# Substitutions in a minibinder against a PaaI family thioesterase

The target is a PaaI family thioesterase from Sneathiella. Its site combines an arginine-bearing loop near the N-terminus, a helix end where small hydrophobic residues sit among basic ones, and the C-terminal tail.

Target sequence: MTQSPAMKPPPEGFVQSRTRGPFSTHNGPFYHKVEGEQFWHGLYITERHCNSRGRLHGGMMTTFADGLMATAVARANKVAAVTINLNCDICAAADIGDWLEGTARQTGLNDGFAFVEGEAWVGEKIIFSASGVFRLLEGKS

Starting minibinder, 65 residues: MKKNFTEEELKMLRKGGEEVLKQVVGLTDEELKEMSLNQIANFVYNLDYKDIDIDEELFDRFVNQ

Folding the sequences together gives this model.
């Protein structure tokens, strides 16, 4: 028996995100890279991430965006947060075998609501731009 | 510090919480040293994670006291 499909090694600096919850586990494997205050997420696009034509599903783009922006909020505020609003503007298609990579940043904070923007790309091509609103989960609430 | 916890328990809470935050959120050692144990524990309590060897009962006691 040949080994199960081996995941391609990620680009330099990325490691697999093995300890996230069941949704991320099911829709992964996701990767991440951290350099100082900057972070990135990554994903090799496979058939199960795609529509019937082998193009990355818009729902999977929003899933990737949510992870990026939630991470940005958590890192900026040192607390967890829940998604309130998620907007994803799809700029181009991505295909099976592509390495989707992205990042995000908090742009504002008011009364426990964090405002975030982010983007993802394949090589030099922007795939989507995103924005969101997250509510901070401070203390025991 | 919390009255109902030994020094060893508090050390375990900090070590375990830092490990979750490193693996799930990607916080650096420098960022973690700036956080109080209360901040770490509450952050961890609200995170969606799995497969990290921590004393969940101990964390629950700490956050819910």
């Amino acid at each position: 028996m040949t080994q199960s499909p081996a995941m391609k090694p990620p680009p330099e600096g990325f490691v697999q995100s093995r300890t996230r919850g069941p949704f991320s586990t099911h829709n992964g494997p996701f990767y991440h890279k951290v350099e100082g205050e900057q972070f990135w997420h990554g994903l090799y696009i496979t058939e199960r991430h795609c529509n019937s034509r082998g193009r990355l599903h818009g729902g999977m783009m929003t899933t990737f965006a949510d992870g990026l922006m939630a991470t940005a909020v958590a890192r900026a505020n040192k607390v967890a947060a829940v998604t309130i609003n998620l907007n994803c503007d799809i700029c181009a298609a991505a295909d099976i075998g592509d390495w989707l990579e992205g990042t995000a940043r908090q742009t504002g904070l008011n009364d426990g609501f964090a405002f975030v923007e982010g983007e993802a790309w394949v090589g030099e091509k922007i795939i989507f731009s995103a924005s969101g609103v997250f509510r901070l989960l401070e203390g025991k609430s | 510090m919390k009255k109902n916890f030994t020094e060893e328990e508090l050390k375990m809470l900090r070590k375990g919480g830092e490990e979750v935050l490193k693996q799930v959120v990607g916080l650096t050692d420098e960022e973690l040293k700036e956080m109080s144990l209360n901040q770490i524990a509450n952050f961890v309590y609200n995170l969606d994670y799995k497969d990290i060897d921590i004393d969940e009962e101990l964390f629950d006691r700490f956050v819910n006291q």

Every statement about binding rests on a computed assessment of a predicted structure, and nothing is measured.

At the start, binder Phe43 lies against target Ala74, Lys78, Val79 and Ala80, while binder Leu27, Glu31 and Met35 gather around that same lysine. The binder's loop after helix 3 runs along target Thr19 and Gly21. Below, residues are the binder's unless marked as the target's. Each design is made from, and compared with, the best design so far.

## V24F + N64D

Val24 in helix 1 grazes target Thr19 and Arg20, and Asn64 in helix 4 rests on target Lys140. What do a phenyl ring and an acid do in their places?

Prediction: The design ranks lower and is set aside. It has no reliable pose, so contacts cannot explain the loss.

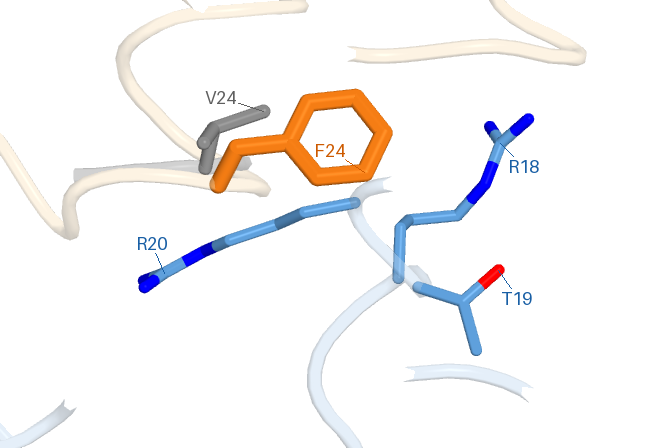
V24F beside target Arg18, Thr19 and Arg20, with the old side chain gray, the new one orange and target residues blue. The close-ups each come from a single predicted structure, whose polar contacts are dashed; the text counts only contacts that most of the models share.

## E31R + F43Y + V63I

Glu31 in helix 2 forms a salt bridge with target Lys78, Phe43 covers the patch around target Ala74, and Val63 brushes target Lys140. How does replacing all three turn out?

Prediction: Predicted affinity falls sharply, and the binder's placement is uncertain. Arginine may repel target Lys78, and tyrosine's hydroxyl may suit the nonpolar patch poorly.

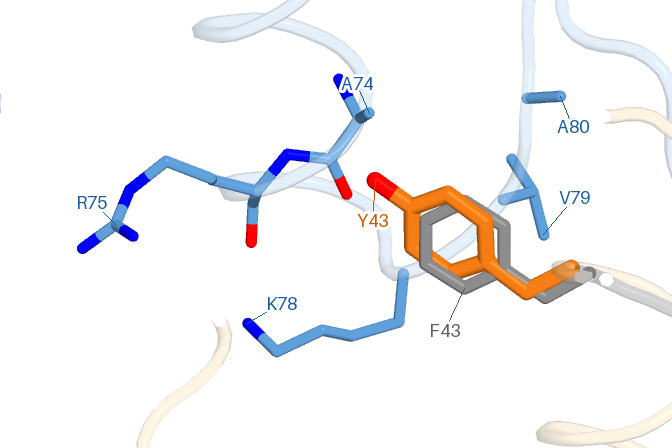
F43Y, laid onto the earlier design's pose, with target Ala74, Lys78, Val79 and Ala80.

## V24E + I52T

Val24 only skims target Thr19 and Arg20, while loop residue Ile52 packs against that threonine. What happens when both become polar?

Prediction: This is a better predicted binder, and both substitutions carry forward. Glu24 lies against target Ser17 and Arg18 and hydrogen-bonds to the arginine's backbone, while Thr52 makes no lasting contact. Gln23 trades target Thr19 for a backbone hydrogen bond to target His32, Tyr49 meets target Thr19, and Val25 loses its packing. An acid plausibly suits this basic loop, though neither substitution is tested alone.

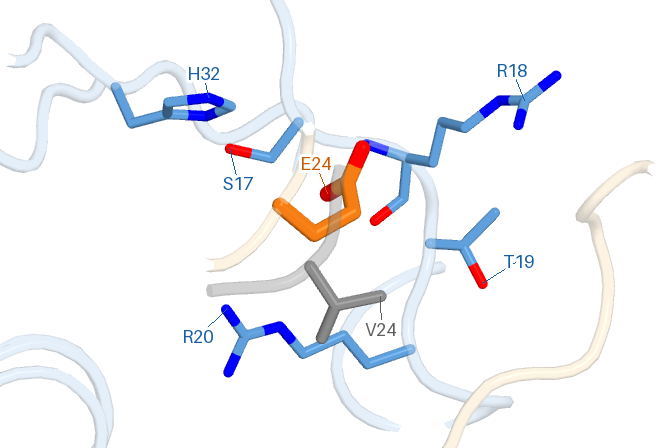
V24E with target Ser17, Arg18, Thr19, Arg20 and His32.

## Q23M + E24F + E31D

Gln23 bonds to target His32, Glu24 to target Arg18, and Glu31 pairs with target Lys78. How do two nonpolar side chains and a shorter acid compare?

Prediction: The design is far inferior by the score, with no dependable pose. Phenylalanine cannot supply glutamate's side-chain hydrogen bond, and aspartate may fall short of the lysine.

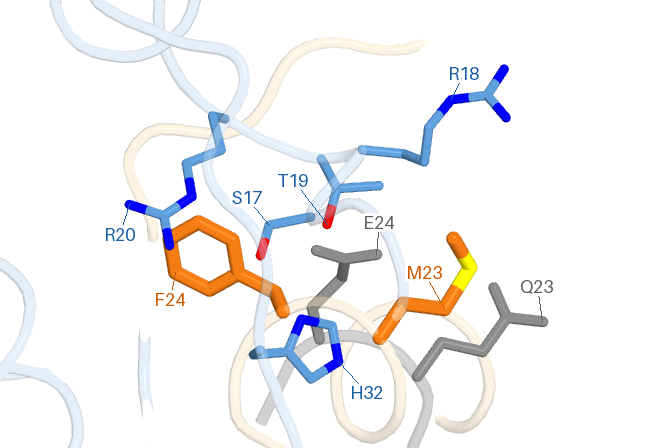
E24F and Q23M near target Ser17, Arg18 and His32.

## E24A + V25I + D48E

Glu24 contacts target Ser17 and Arg18, while Val25 and Asp48 make backbone hydrogen bonds to target Arg75 and Gly21, respectively. What if the first shrinks and the others grow?

Prediction: The design ranks far lower. Ala24 touches target Arg20 instead, and Ile25 adds packing against target Thr71, Ala74 and Arg75. The hydrogen bonds to target Arg18, Gly21 and His32 disappear, which may outweigh the added packing.

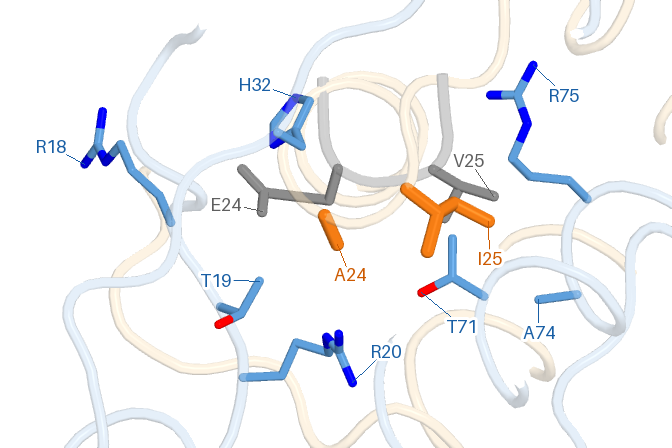
E24A and V25I with target Arg20, Thr71, Ala74 and Arg75.

## Q23F + F43H + D51F

Gln23 bonds to target His32, Phe43 sits on the target's Ala74 patch, and Asp51 brushes target Arg18. What comes of a new ring at each position?

Prediction: The result is a much poorer predicted binder that cannot be placed reliably. Polar histidine may be a weak substitute on the hydrophobic patch, although either new phenylalanine could contribute.

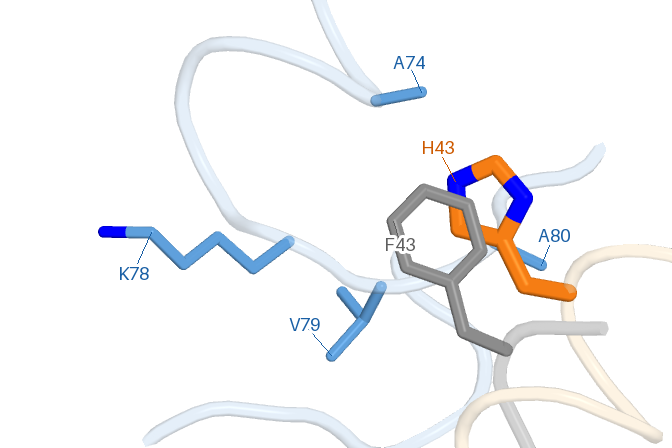
F43H against target Ala74, Lys78, Val79 and Ala80.

## N38D + T52L

Asn38 in helix 3 just reaches target Ser141, and Thr52 has no regular partner. Do an acid and a leucine make a difference?

Prediction: The design ranks about level and is not kept. Leu52 meets target Arg18, Tyr49 leaves target Thr19, and Asp38 holds no contact. The packing gained may simply offset the packing lost.

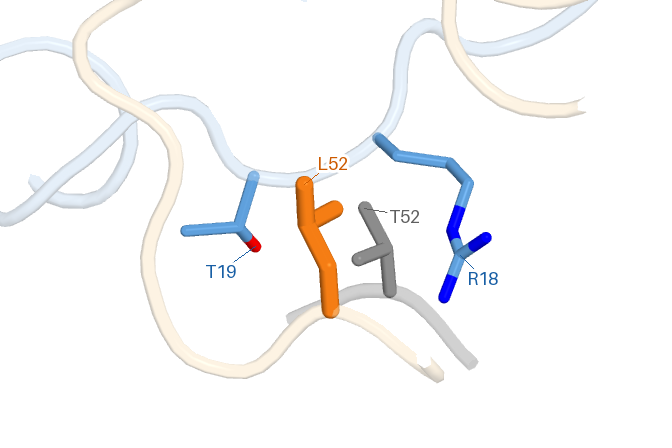
T52L beside target Arg18 and Thr19.

## E24N + G26V + R61K

Glu24 engages target Ser17 and Arg18, the backbone of loop residue Gly26 bonds to target Arg75, and Arg61 lies off the interface. How does the design respond to these substitutions?

Prediction: Predicted affinity falls, and the pose shifts. Asn24 hydrogen-bonds to target Thr19, Val26 packs against target His32 and Val34, and Glu31 gains a salt bridge to target Arg75. However, Gln23 and Val25 lose their backbone bonds to the target, perhaps because valine restricts a turn that glycine allows.

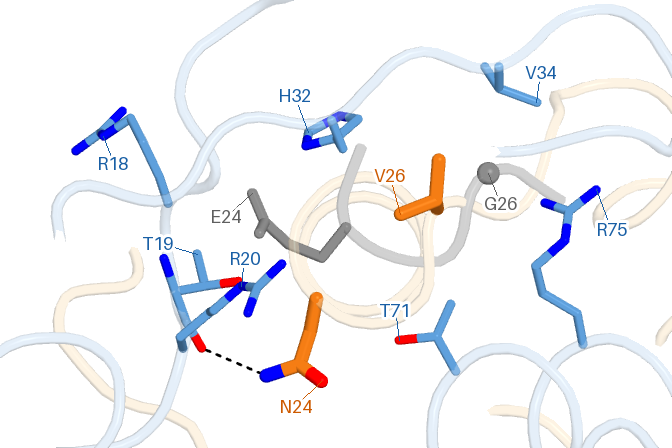
E24N and G26V with target Thr19, His32, Val34 and Arg75.

## E24R + N42Y + D53A

Glu24 bonds to target Arg18, Asp53 lightly touches it, and Asn42 now has no stable contact. What follows from removing both acids and adding a tyrosine?

Prediction: By the score, this design is far inferior, and its pose is unresolved. A likely cause is the more positive charge facing the target's arginines.

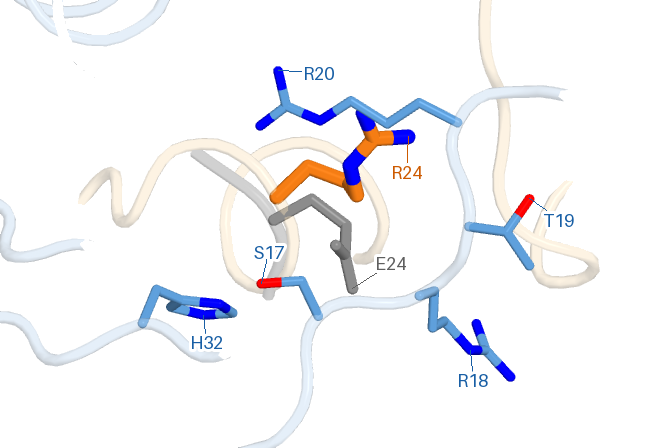
E24R, laid onto the earlier design's pose, near target Ser17, Arg18 and Arg20.

## E24V + N38D

Glu24 lies along target Ser17 and Arg18, and Asn38 grazes target Ser141. What does restoring the original valine do alongside Asp38?

Prediction: This is a poorer predicted binder. Val24 makes a backbone hydrogen bond to target Arg20 and Asn46 bonds to target Gly139, but the bonds to target Arg18 and His32 go. Since N38D also appears in a level design, losing glutamate is the likelier cause.

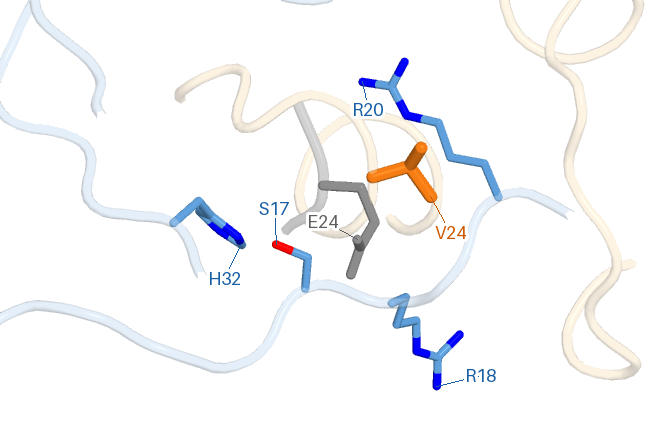
E24V with target Ser17, Arg18, Arg20 and His32.

## E31K + F43L + T52V

Glu31 and Phe43 both contact target Lys78, while Thr52 is unengaged. How do lysine, leucine and valine fare in these positions?

Prediction: The design ranks much lower and yields no trustworthy pose. Reversing the charge beside the target lysine while shrinking the hydrophobic cover probably weakens the same region twice.

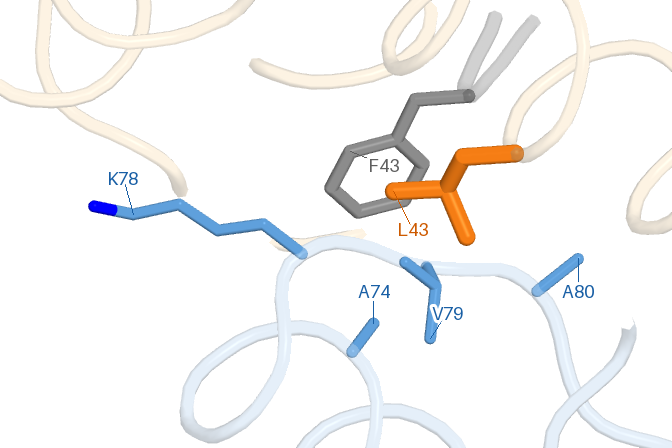
F43L beside target Ala74, Lys78, Val79 and Ala80.

## E24N + L27I + F43V

Glu24 bonds to target Arg18, and Leu27 and Phe43 flank target Lys78. What is the effect of an amide and two beta-branched side chains?

Prediction: Predicted affinity falls steeply. No clear pose emerges, but valine may be too short to span the surface that phenylalanine covers, and asparagine gives up a negative charge near the target's arginines.

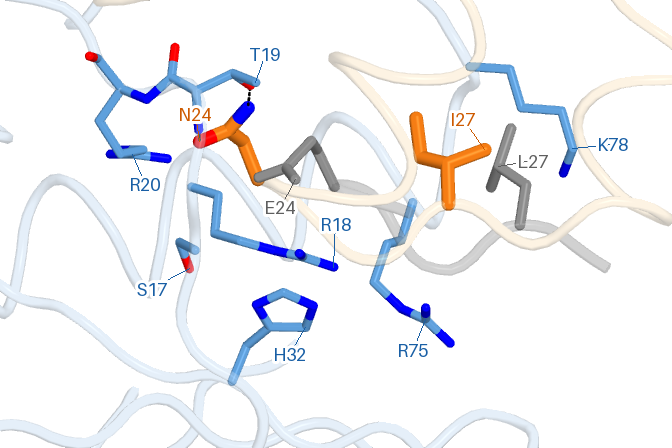
E24N and L27I with target Arg18, Arg75 and Lys78.

## Q23H + E31I + F43L

Gln23 bonds through its backbone to target His32, Glu31 pairs with target Lys78, and Phe43 spans the adjoining patch. What happens with histidine and two aliphatic residues?

Prediction: The design is inferior by the score. His23 keeps the backbone bond, and Ile31 touches target Lys78 without a salt bridge. Leu43 reaches target Ala74 and Lys78 but misses target Val79 and Ala80, and Leu27 leaves the lysine. New packing by Asn38 and Asn46 apparently does not compensate.

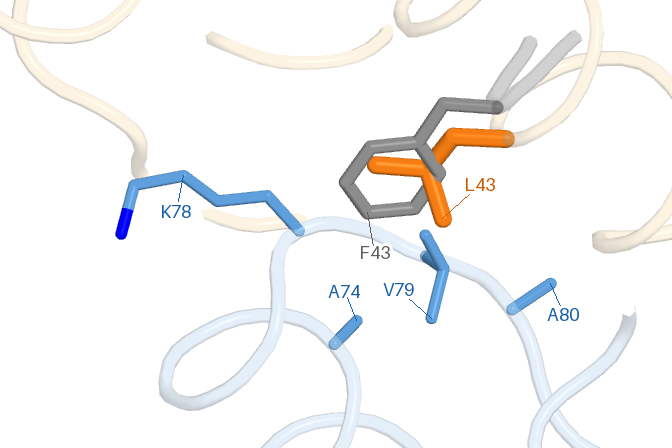
F43L with target Ala74, Lys78, Val79 and Ala80.

## Q23H + E31L

Gln23 contacts target His32, and Glu31 offers its charge to target Lys78. How do histidine and leucine perform with Phe43 left in place?

Prediction: This is a far poorer predicted binder, with no settled pose. Losing the salt bridge may contribute, but contacts do not explain why it fares worse than the preceding design.

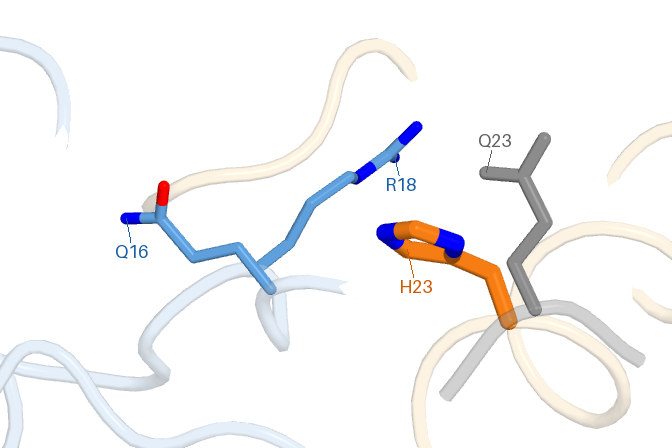
Q23H near target Gln16 and Arg18.

## E24A + D48G + T52S

Glu24 bonds to target Arg18, Asp48 pairs backbone to backbone with target Gly21, and Thr52 lacks a steady partner. What if all three become smaller?

Prediction: Predicted affinity is about unchanged, and the substitutions are not kept. The pose shifts, leaving the new residues with faint contacts at most. Val25 now packs against target Ala74 and Arg75, and Tyr45 against target Lys140. These gains may balance the lost hydrogen bonds, suggesting that Glu24 is not indispensable.

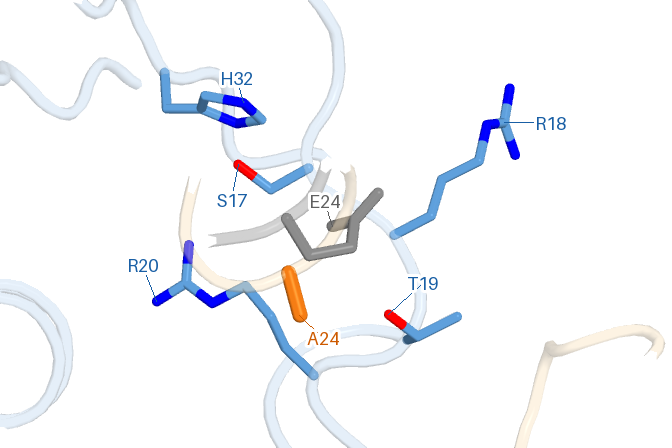
E24A beside target Arg18, Thr19 and Arg20.

## N46Y + Y49D

Asn46 in helix 3 rests on target Leu137, and loop residue Tyr49 on target Thr19. What results from adding a ring at one and removing it at the other?

Prediction: The design ranks far lower, without a reliable placement. Tyr46 may crowd the target's tail, or the binder's loop may depend on the Tyr49 ring.

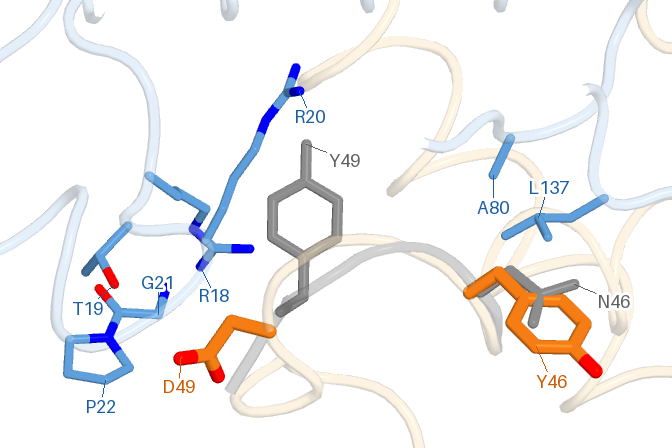
Y49D and N46Y, laid onto the earlier design's pose, with target Thr19, Arg20, Ala80 and Leu137.

## Q23Y + M35E + Y49D

Gln23, Met35 and Tyr49 touch target His32, Lys78 and Thr19, respectively. How does this basic site receive a new tyrosine and two acids?

Prediction: There is a large fall in predicted affinity, and the pose is uncertain. Complementary charge may not make up for the packing that methionine and tyrosine provide.

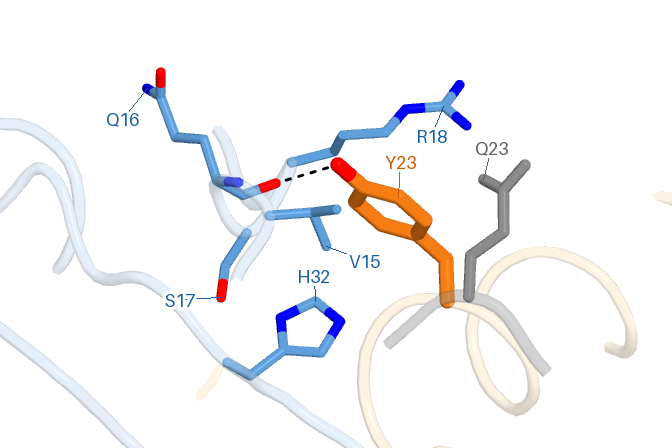
Q23Y near target Val15, Gln16, Arg18 and His32.

## Q23M + E31Q + Y49W

Gln23 bonds to target His32, Glu31 bridges to target Lys78, and Tyr49 leans on target Thr19. What do methionine, a neutral amide and a larger ring bring?

Prediction: The design is much inferior by the score, with no dependable structure of the complex. Glutamine cannot form the salt bridge, which is one plausible cause, and tryptophan's bulk is another.

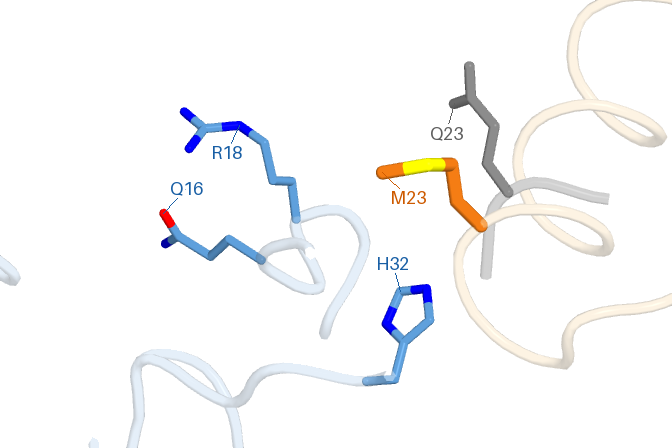
Q23M with target Gln16, Arg18 and His32.

## N38D + A41L + K50D

Asn38 skims target Ser141, while neither Ala41 in helix 3 nor loop residue Lys50 holds a steady contact in the best design so far. What do two acids and a leucine change?

Prediction: This is a far better predicted binder, and all three substitutions are kept. Asp50 packs against target Thr19 and Arg20 and hydrogen-bonds to target Thr19 and Gly21. Leu47 gains a backbone bond to target Arg20, and Val25 and Tyr45 meet target Arg75 and Lys140, respectively, while Tyr49 leaves target Thr19.

Asp38 and Leu41 make no lasting contact. Exchanging a positive charge for a short acid beside the target's arginines is therefore the likeliest explanation, though no design isolates it.

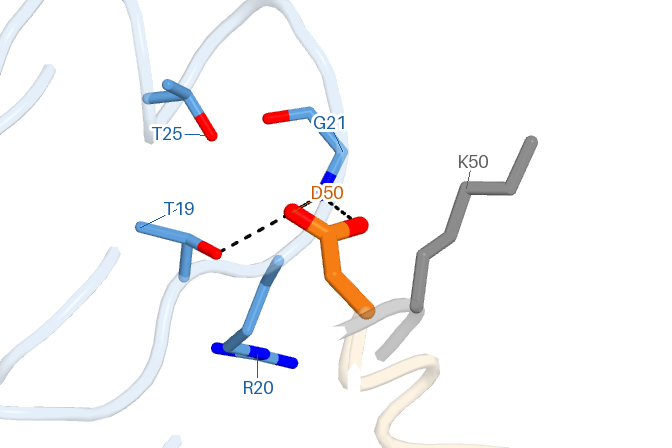
K50D with target Thr19, Arg20, Gly21 and Thr25.

## V24E + N38D + A41L + K50D + I52T

The best design overall carries these five substitutions. It ranks far higher than the start, and its interface is predicted with confidence.

Final sequence: MKKNFTEEELKMLRKGGEEVLKQEVGLTDEELKEMSLDQILNFVYNLDYDDTDIDEELFDRFVNQ

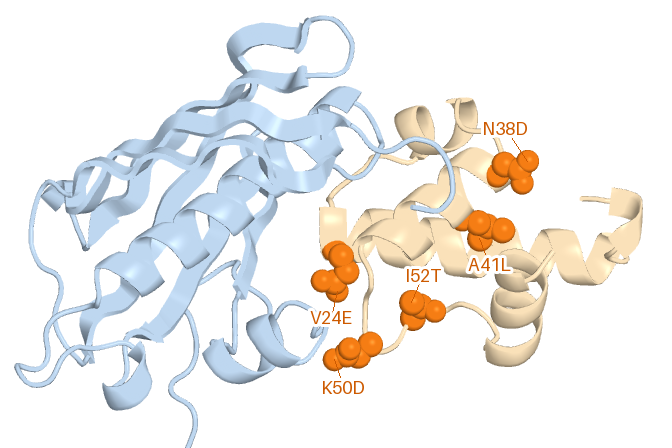
The whole final complex, with the target pale blue, the binder pale orange and the side chains that differ from the start as orange spheres.

## What this target wants from a binder

The predictions favor well-placed acids along the target's loop from Arg18 to Gly21. In the final model, Asp50 hydrogen-bonds into that loop, Glu24 and Asp53 form salt bridges with target Arg18, and Tyr49 lies against target Arg18 and Arg20.

Around target Lys78, they favor phenylalanine at binder position 43 and glutamate at 31, supported by nonpolar Leu27 and Met35. Gln23, Val25 and Gly26 supply backbone hydrogen bonds, while Tyr45 and the small amide of Asn46 engage the target's tail.

The predictions disfavor positive charge at binder positions 24, 31 and 50, and phenylalanine at 24. Every design that replaces Gln23, Glu31, Phe43 or Tyr49 ranks lower. Because substitutions always come in groups, these preferences are inferences, firmest where they recur across different designs.